Designing an antibody Fv against a HigA antidote protein

The surface covered by this binder is built mostly from helices, with a few adjoining loops. It belongs to a HigA family addiction module antidote protein from Oceanospirillaceae, and it mixes aromatic and aliphatic side chains with acidic and basic ones. The binder is an antibody Fv, a heavy variable domain paired with a light one.

The target sequence, which may be one domain of the protein: MKSSLHLRKPEHPGRFLDRCYLKAMNINQSDLARELGISRRRINEIVNGQRAITADTALKLSYFFGTHPMIWLEKQQLWELYCVTRHRLR

The starting design: VH: QVQLVQSGAEVKKPGSSVKVSCKASGGIVNDNNASWVRQAPGQGLEYLGWIVTRLGKAKYNEKFKGRVTITADKSTSTAYMELSSLRSEDTAVYYCARLSYSFDFDGIGLAYWGQGTMVTVSS VL: DVVMTQSPLSLPVTLGQPASISCRSSQSYNDSSAKYSFYWFQQRPGQSPRRLIYKASTRDSGVPDRFSGSGSGTDFTLKISRVEAEDVGVYYCMQSLEIPPTFGQGTKLEIK

Computed backbone of the complex, before any changes:
């Protein structure tokens, strides 16, 4: 069995949050930030793929949207592995 | 013990609207989300949409674009679904469903269901 | 929309024998997200649907251990190790990761 060395680029969990929830439901970042008790700047950085989703943030998103917290955390881990692996293959 | 109690059956004429209520009582539910699903006679389940109650924001199945409105009143633990411009193919049982959620990572999809509300659309 | 395809749609089973229901998603992922957002429901005649399985394989409270779920990616299976008379009804799979959430067509289980 041969495995490919190239990686399929995963979607950053912040991009997923924006696409599947914020944009899909017309929720602006300011409203989300207020409801989660997280700064607007942090939400913006997450949505733009510039800040990691921590376990604390994943739990807040879970309670708010009714998702399983591992959806956020697994996507974050896959993103980080992708970035490290891509760097090493260059 | 969580119960979801829906409003009673309705008979409607084509072109009119119906608004079905669903009140949650007993036990602990995720009070920020509510979902609506329907089932035409002899047919399968069809998702209508959901609401994030704290923001009053809803997302709908595009099949119903513009005809369905989902709202909620957190203070009474009641969700509502209104379907307008009714057609005979809208004859169905309409269910509300709500999440069960806790810190132990229990499942979050449609843990509790109402008894259903029969809506009959006929001339 | 993500299409969930169940097989078979009609499932006559002899009392006490095993039953197996498949559900295939039209959408694949390179992670476990589908599993965390995958459910099985049971609808007995004349009743509201009841959640049986969440996270593809976790039984809901009060669900007998003769029910088991498995699968990941695009292929999911519900099994009943020994069918009992009370198991008659229609079984639905559902995904809720992609909006809108979608159900399979349903599998009608009957005792023959």
């Amino acid at each position: 069995m041969k495995s490919s060395l190239h990686l399929r680029k995963p979607e950053h969990p912040g991009r997923f949050l924006d696409r599947c929830y914020l944009k899909a439901m017309n929720i602006n970042q300011s409203d989300l930030a207020r409801e989660l008790g997280i700064s607007r700047r942090r939400i913006n950085e997450i949505v733009n793929g510039q800040r990691a989703i921590t376990a604390d943030t994943a739990l807040k998103l879970s309670y708010f949207f009714g998702t399983h917290p591992m959806i956020w955390l697994e996507k974050q881990q896959l993103w980080e592995l992708y970035c490290v692996t891509r760097h090493r293959l260059r | 013990q969580v119960q979801l109690v829906q409003s009673g059956a309705e008979v409607k004429k084509p072109g009119s609207s119906v608004k079905v209520s669903c009140k949650a009582s007993g036990g602990i539910v995720n009070d920020n989300n509510a979902s609506w699903v329907r089932q035409a006679p002899g047919q399968g389940l069809e998702y209508l949409g959901w609401i994030v109650t704290r923001l009053g924001k809803a997302k709908y199945n595009e099949k119903f674009k513009g005809r369905v409105t989902i709202t909620a009143d957190k203070s009474t633990s009641t969700a509502y679904m209104e379907l307008s411009s009714l057609r005979s193919e809208d004859t169905a049982v309409y269910y509300c469903a709500r999440l069960s959620y806790s810190f132990d990572f229990d499942g979050i999809g449609l843990a509790y269901w109402g008894q259903g509300t029969m809506v009959t659309v006929s001339s | 929309d993500v299409v969930m395809t169940q097989s078979p749609l009609s499932l006559p089973v002899t009392l006490g024998q095993p039953a197996s229901i498949s559900c295939r998603s039209s959408q694949s992922y390179n992670d476990s997200s589908a599993k965390y957002s995958f459910y099985w429901f049971q609808q007995r005649p004349g009743q509201s649907p009841r959640r049986l399985i969440y996270k593809a394989s976790t039984r809901d409270s009060g669900v007998p251990d003769r029910f088991s779920g498995s699968g990941s990616g695009t292929d999911f299976t519900l099994k009943i190790s020994r069918v009992e008379a009370e198991d008659v009804g229609v079984y639905y799979c559902m995904q809720s990761l992609e909006i809108p959430p979608t159900f399979g067509q349903g599998t009608k289980l009957e005792i023959k």

All structures and outcomes here come from computed models of the interface, not from measurements. Binder residues carry H: for the heavy chain or L: for the light chain, and target residues have no prefix. Numbering runs sequentially along each chain and follows no antibody scheme. Each variant is made from the best design so far and compared with it, and its changes are carried forward only if it ranks higher.

The first variant is H:N33Q/H:R54K/H:F105P. H:Asn33 only grazes Phe64, Phe65 and Gly66, H:Arg54 lies against Phe64 and forms a salt bridge with Glu35, and H:Phe105 rests on Leu59, His68 and Pro69. Carrying these changes, the Fv probably binds no differently from the starting design. The glutamine hydrogen bonds to the backbone of Tyr63 and Phe64 and meets Phe65, while the lysine loses Glu35 and the proline loses Leu59. Gains and losses may cancel.

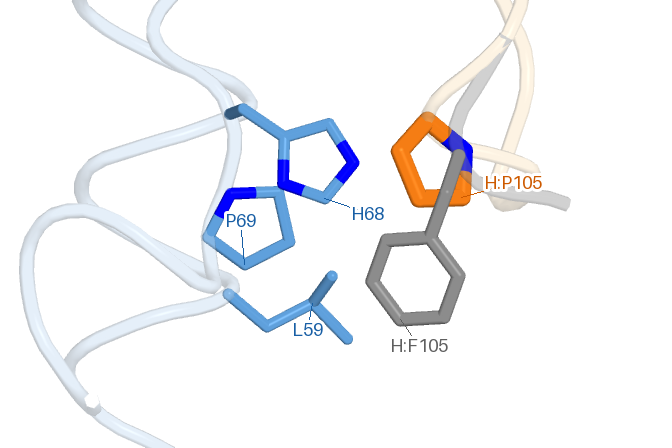
H:F105P beside Leu59, His68 and Pro69, with the old side chain in gray, the new one in orange and target residues in blue. Only one of the repeated predictions is pictured each time, with dashes for its possible hydrogen bonds; the text follows the consensus of the predictions, so the two can differ.

H:L55I alters a CDR-H2 leucine that touches Ile27, Asp31, Glu35 and Phe64. The short version: likely no change in binding. Isoleucine keeps all these neighbors except Asp31, which suggests that this partly hydrophobic patch accepts either branching pattern.

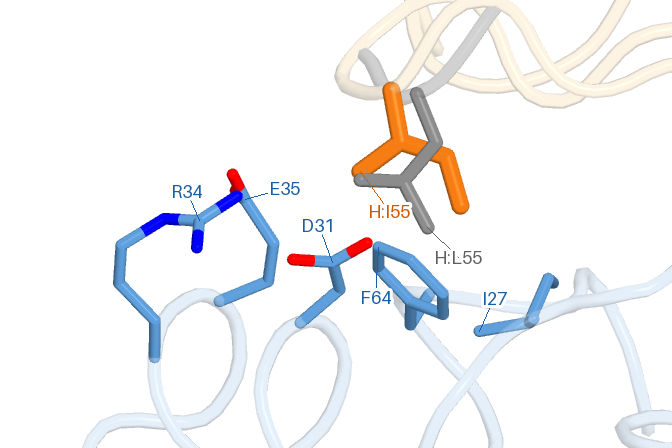
H:L55I among Ile27, Asp31, Arg34, Glu35 and Phe64.

In CDR-L1, L:N30Y replaces an asparagine that leans on Arg8. On this target, the change is a probable wash. The tyrosine leaves Arg8 and only brushes Pro10 and Leu78, and L:Ser33 loses its hydrogen bond to Lys75. The ring apparently finds no pocket in which to bury itself.

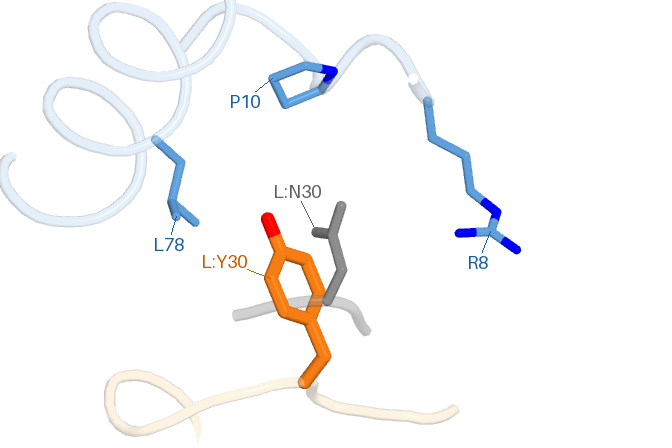
L:N30Y with Arg8, Pro10 and Leu78.

L:S32N changes a serine that hydrogen bonds to Glu74 through both its backbone and its side chain. This variant is predicted to bind about as well as the starting design. Asparagine preserves that bonding and adds some packing against Glu74, so one small polar residue seems able to stand in for the other.

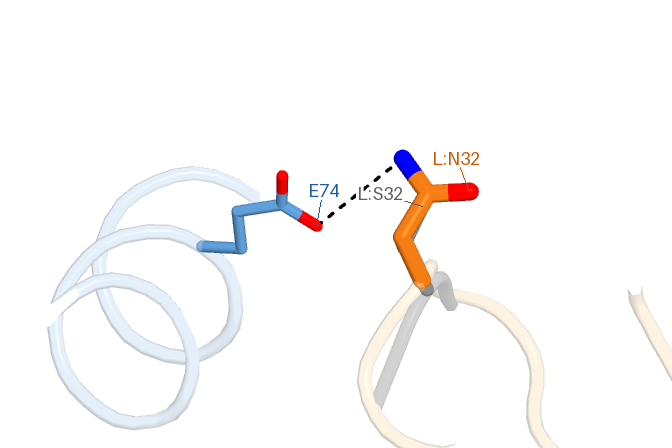
L:S32N next to Glu74.

Next comes H:N32L/H:L55I/H:F105L. H:Asn32 hydrogen bonds to the backbone of Phe64, H:Leu55 sits in the patch around Ile27, and H:Phe105 covers Leu59, His68 and Pro69. Together the changes make no difference to predicted binding. H:Leu32 has no stable contact, H:Ile55 again gives up Asp31, and H:Leu105 lies on Tyr63 and Pro69. Elsewhere, H:Asn30 loses its bond to the Tyr63 backbone and L:Ile99 gains Met25. The Phe64 backbone bond appears dispensable, at least in this combination.

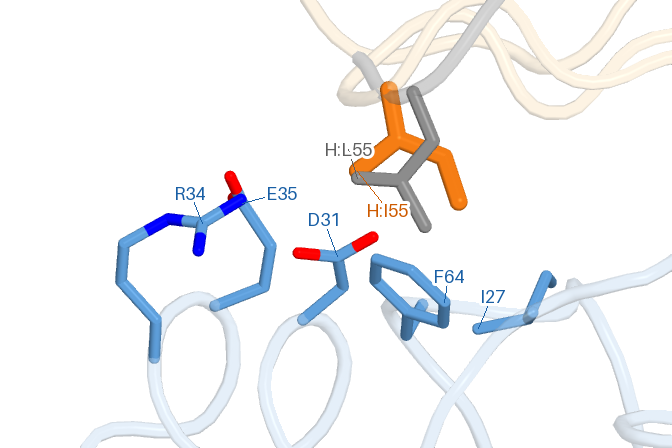
The H:L55I part of this variant, with Ile27, Asp31, Glu35 and Phe64.

L:Y36K puts lysine in place of a tyrosine that spreads across His68, Met70 and Ile71. In the computational screen, it is predicted to weaken binding. Lysine reaches only His68. The surrounding loop also changes its contacts: L:Ser33 picks up Met70 and Glu74, but both it and L:Asp31 lose their bonds to Lys75. A thin, flexible chain probably cannot cover this surface as a ring does, and its positive charge may be unwelcome near Lys75.

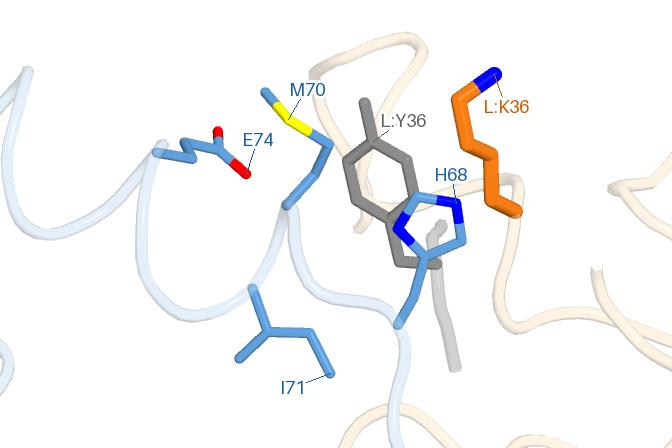
L:Y36K against His68, Met70, Ile71 and Glu74.

H:V52L/H:S102V/L:N30Q involves both chains. H:Val52 contacts Met25, Phe64 and Phe65, H:Ser102 has no consistent partner, and L:Asn30 touches Arg8. With these changes the Fv is probably a stronger binder, and it becomes the best design so far. The leucine lies on Phe64 and Phe65, while neither of the other new residues holds a steady contact. Nearby, H:Asn32 bonds to the Tyr63 backbone, L:Tyr29 takes over Arg8, and L:Ser33 meets Glu74. A larger aliphatic residue may fill the space by the phenylalanines better, but the contacts give no clear explanation, and no single change can take the credit.

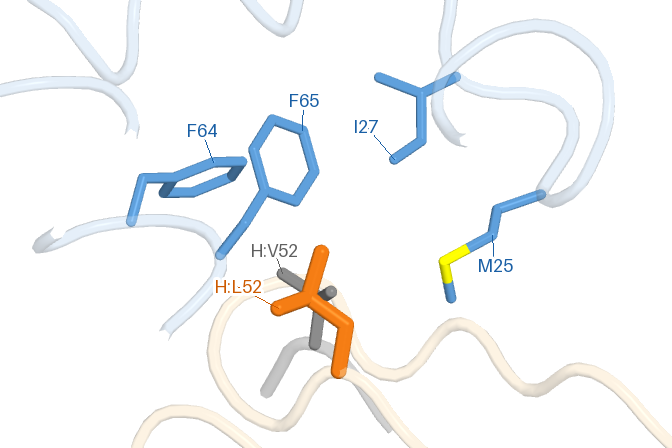
H:V52L with Met25, Ile27, Phe64 and Phe65.

H:Y101F removes a hydroxyl from CDR-H3. In the best design so far, H:Tyr101 lies along Thr67 and His68, and its backbone hydrogen bonds to that of Gly66. In short, binding is likely worse. Phenylalanine trades those contacts for packing on Tyr63. Since the lost bond belongs to the backbone, the hydroxyl may act indirectly, by favoring a placement of the loop that allows it.

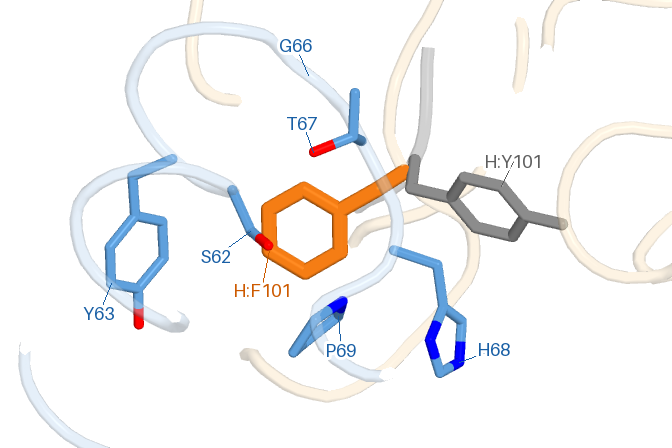
H:Y101F near Tyr63, Gly66, Thr67 and His68.

In L:Y29F/L:D31E/L:E98D, each residue is exchanged for a close relative. L:Tyr29 touches Arg8, L:Asp31 pairs with Lys75 and contacts Leu78, and L:Glu98 pairs with Arg19 and contacts Cys20. The result on the target is a probable impairment. L:Phe29 lets go of Arg8, and L:Asp98 loses the salt bridge. L:Glu31 keeps its partners but brings its negative charge close to Glu74. Any of these could contribute.

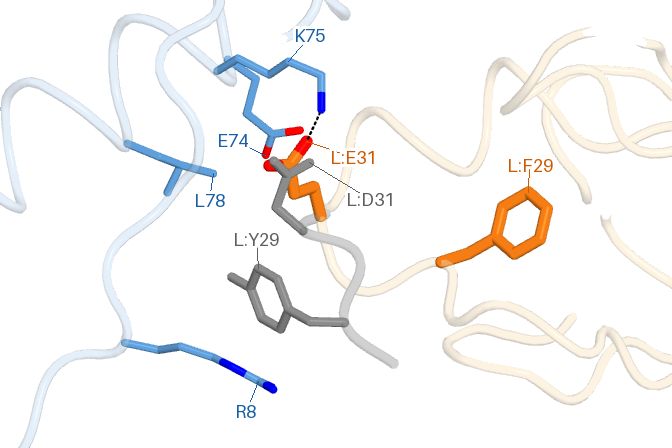
L:D31E and L:Y29F with Arg8, Glu74, Lys75 and Leu78.

L:E98D alone shortens the CDR-L3 glutamate that reaches Arg19 and Cys20. This variant is expected to bind the target worse. Aspartate merely skims Phe16 and Cys20 and forms no salt bridge. The charge is the same, so the likely cause is reach: a side chain shorter by one methylene falls short of Arg19. This change could also account for the previous result.

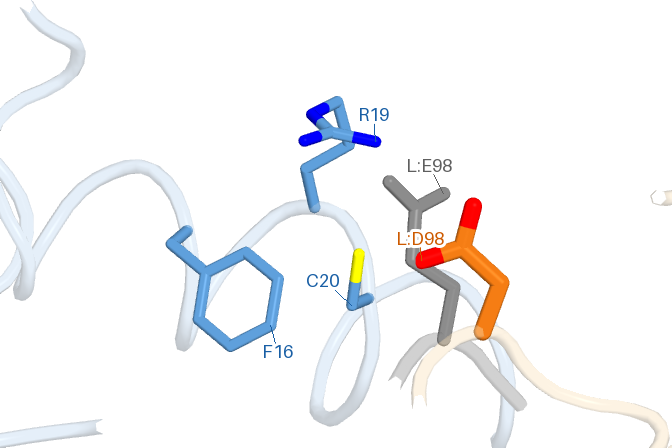
L:E98D beside Phe16, Arg19 and Cys20.

L:S33A takes the hydroxyl from a serine that sits against Glu74 and Lys75 and hydrogen bonds to the lysine. The change makes modelled binding weaker. Alanine still touches Glu74 and bonds to it through the backbone, but the link to Lys75 disappears, as does a hydrogen bond from L:Tyr36 to Glu74. The hydroxyl seems to help organize a small polar network on this helix.

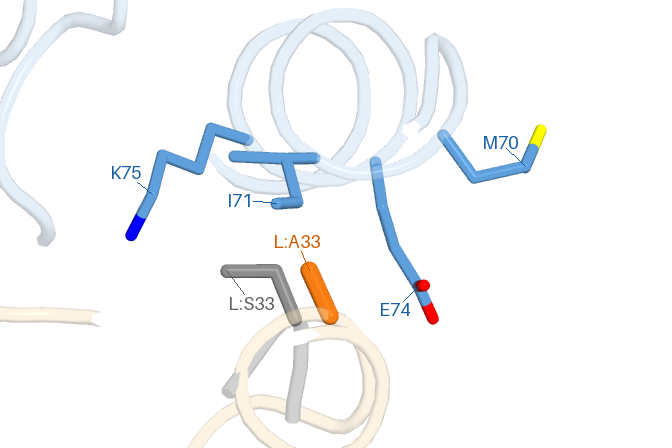
L:S33A with Met70, Ile71, Glu74 and Lys75.

L:I99P places proline in CDR-L3, where isoleucine contacts Tyr21 and Met25. The screen predicts stronger binding, and the change is carried forward. Proline settles against Cys20 and Tyr21, H:Trp50 gains contact with Tyr21, and H:Asn32 switches its hydrogen bond from the backbone of Tyr63 to that of Phe64. Proline restricts the backbone while offering a compact nonpolar surface, so it may hold the loop in a shape that suits this helix.

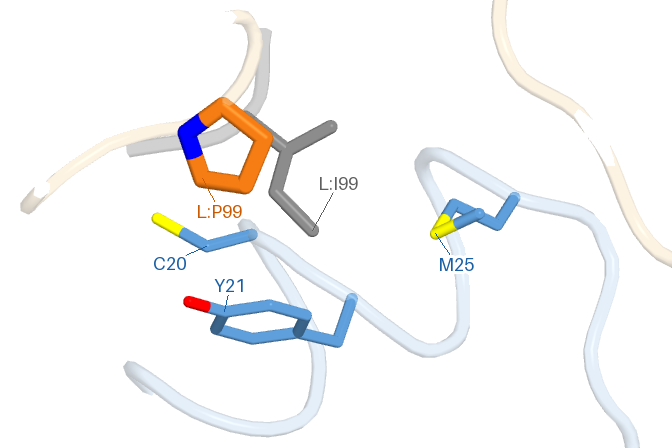
L:I99P against Cys20, Tyr21 and Met25.

H:N32F/L:S32N/L:S37K enlarges three polar residues. H:Asn32 touches Phe64 and bonds to its backbone, the backbone of L:Ser32 bonds to Glu74, and L:Ser37 hardly reaches Ile71. Carrying this set, the Fv is probably a weaker binder than the best design so far. L:Asn32 keeps the bond and L:Lys37 rests on Ile71, but H:Phe32 finds no partner. H:Trp50 also loses Tyr21, and H:Leu52 exchanges Met25 and Phe65 for Phe64. Disturbed hydrophobic packing is a plausible cause, though it cannot be assigned to one change.

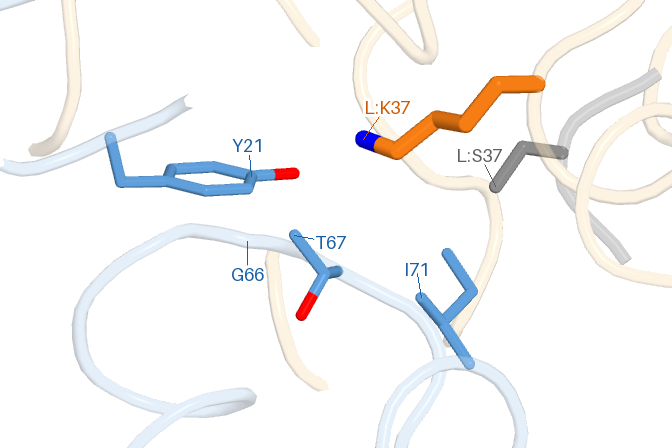
L:S37K among Tyr21, Gly66, Thr67 and Ile71.

L:Q30L/L:D31E/L:S33D falls entirely within CDR-L1. L:Gln30 now lies on Arg8 and bonds to its backbone, L:Asp31 pairs with Lys75 while close to Glu74, and L:Ser33 touches Ile71 and bonds to Lys75. The short version: likely far worse binding. The leucine scarcely meets Leu78, neither acid holds a contact, and L:Ser32 loses its bond to Glu74. Extra negative charge near Glu74 may push the loop away just as its hydrogen bonding groups are replaced.

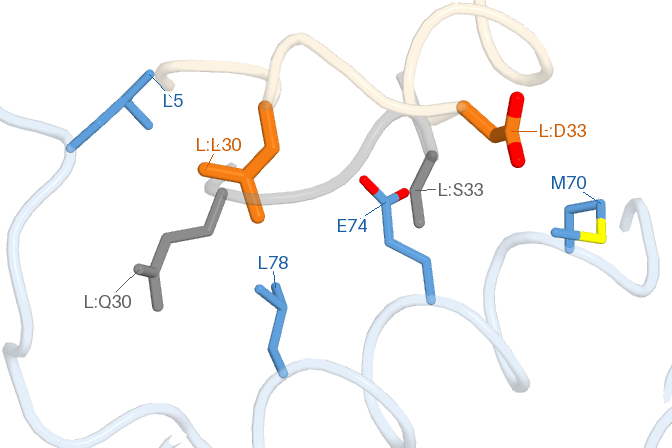
L:Q30L and L:S33D with Leu5, Met70, Glu74 and Leu78, the old binder laid onto the new pose.

Now consider H:N32M/H:K57P/L:P99F. H:Asn32 bonds to the Phe64 backbone, H:Lys57 bonds to the Asn26 backbone and touches Ile27, and L:Pro99 sits on Cys20 and Tyr21. On the target, this is probably a large impairment. The binder shifts position, none of the new residues keeps a steady contact, and packing by H:Trp50 on Tyr21 and by H:Leu52 on Met25 and Phe65 is lost. Proline cannot donate a hydrogen bond as the lysine does, and phenylalanine may be too bulky for its site, but the effects cannot be separated.

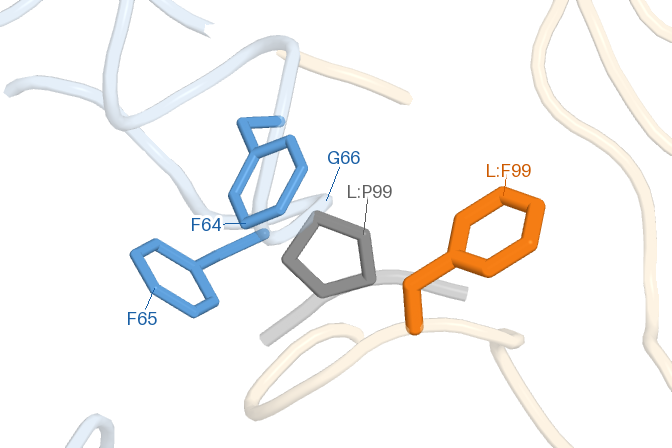
L:P99F with Phe64, Phe65 and Gly66, the old binder superimposed on the new pose.

H:K57N changes only the lysine that contacts the Asn26 backbone and Ile27. The variant is predicted to bind about as well as the best design so far, so lysine stays. Asparagine bonds to the backbone of Met25 and Asn26 and still touches Ile27. A hydrogen bond donor appears sufficient here, with or without a positive charge.

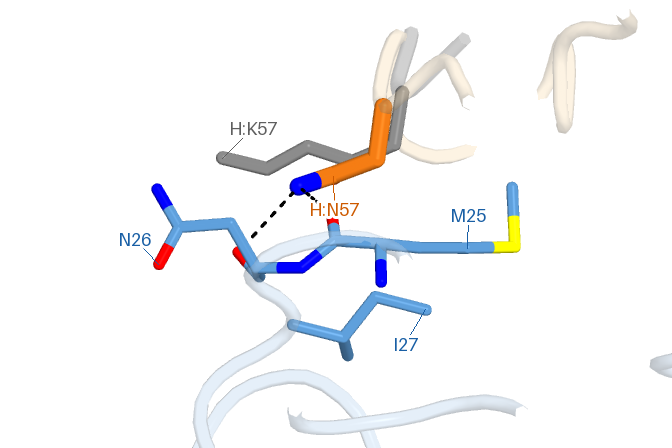
H:K57N beside Met25, Asn26 and Ile27.

H:N32D/H:F103L/L:Y36F alters the asparagine at Phe64, a phenylalanine that touches Tyr63, and the tyrosine that covers His68, Met70 and Ile71 while bonding to Glu74. These changes make computed binding weaker. H:Asp32 only grazes Tyr63, H:Leu103 has no lasting contact, and L:Phe36 keeps the ring packing without the hydrogen bond. Each position gives something up, so the cost may be shared.

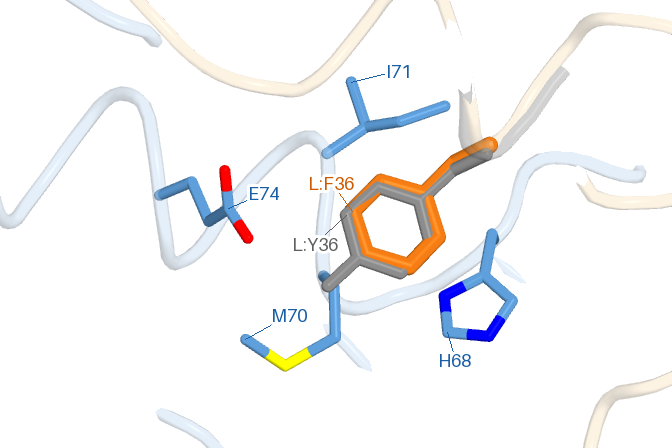
L:Y36F against His68, Met70, Ile71 and Glu74.

H:W50F puts a smaller ring in place of the CDR-H2 tryptophan that contacts Tyr21 and Met25. In the computational screen, it is predicted to strengthen binding, and it is kept. Phenylalanine touches only Met25, so the contacts do not explain the gain. One possibility is that the smaller ring fits more easily among its neighbors.

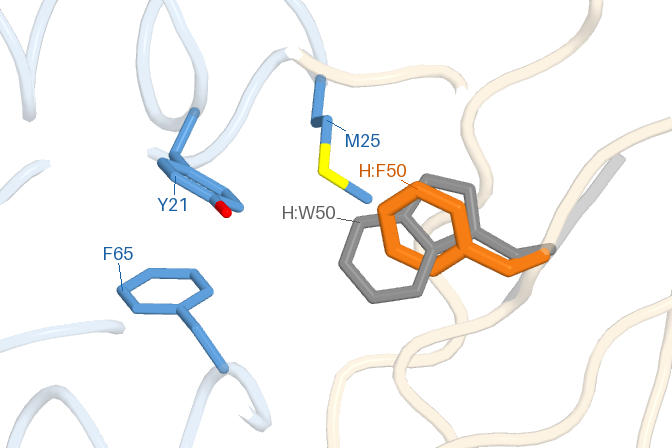
H:W50F with Tyr21, Met25 and Phe65.

The best design overall carries H:W50F/H:V52L/H:S102V/L:N30Q/L:I99P. It is predicted to bind far better than the starting design, and its interface is modelled with confidence.

The final design: VH: QVQLVQSGAEVKKPGSSVKVSCKASGGIVNDNNASWVRQAPGQGLEYLGFILTRLGKAKYNEKFKGRVTITADKSTSTAYMELSSLRSEDTAVYYCARLSYVFDFDGIGLAYWGQGTMVTVSS VL: DVVMTQSPLSLPVTLGQPASISCRSSQSYQDSSAKYSFYWFQQRPGQSPRRLIYKASTRDSGVPDRFSGSGSGTDFTLKISRVEAEDVGVYYCMQSLEPPPTFGQGTKLEIK

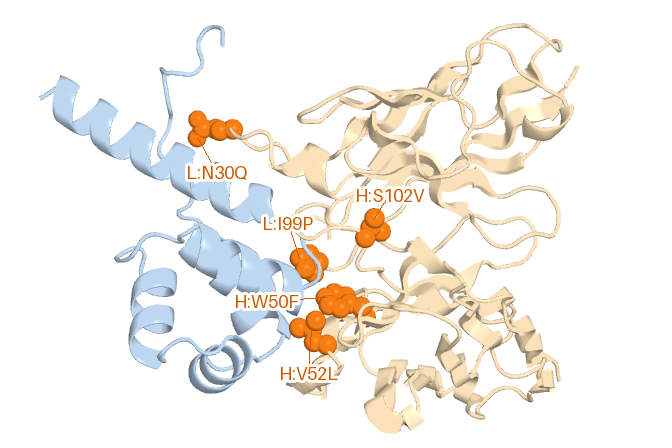
The whole final complex, with the target in pale blue, the binder in pale orange and the side chains that differ from the start as orange spheres.

Against this target, the predictions favor moderately sized nonpolar side chains over the patch formed by Cys20, Tyr21, Met25, Ile27, Phe64 and Phe65. H:Phe50 and L:Pro99 each have the support of a single change, whereas H:Leu52 is supported only as part of a group. At the edge of the patch, H:Leu55 can be isoleucine, and H:Lys57 can be asparagine, which also bonds to the target backbone.

On the polar side, the predictions favor precise reach and hydrogen bonding: the full length of L:Glu98 for Arg19, and the hydroxyl of L:Ser33, alongside L:Asp31, for Lys75. They also favor keeping L:Tyr36 across His68, Met70 and Glu74, and H:Tyr101 over phenylalanine, although that tyrosine has no steady contact in the final model.

The changes to avoid are shortening the acid that faces Arg19, removing the hydroxyl that meets Lys75, and replacing the ring over Met70 with lysine. With less certainty, because the evidence comes from combined changes, the predictions also discourage more negative charge near Glu74, proline in place of H:Lys57, and a large ring in place of L:Pro99. Keeping H:Asn32 for the Phe64 backbone is the cautious choice, though one variant loses it at no predicted cost.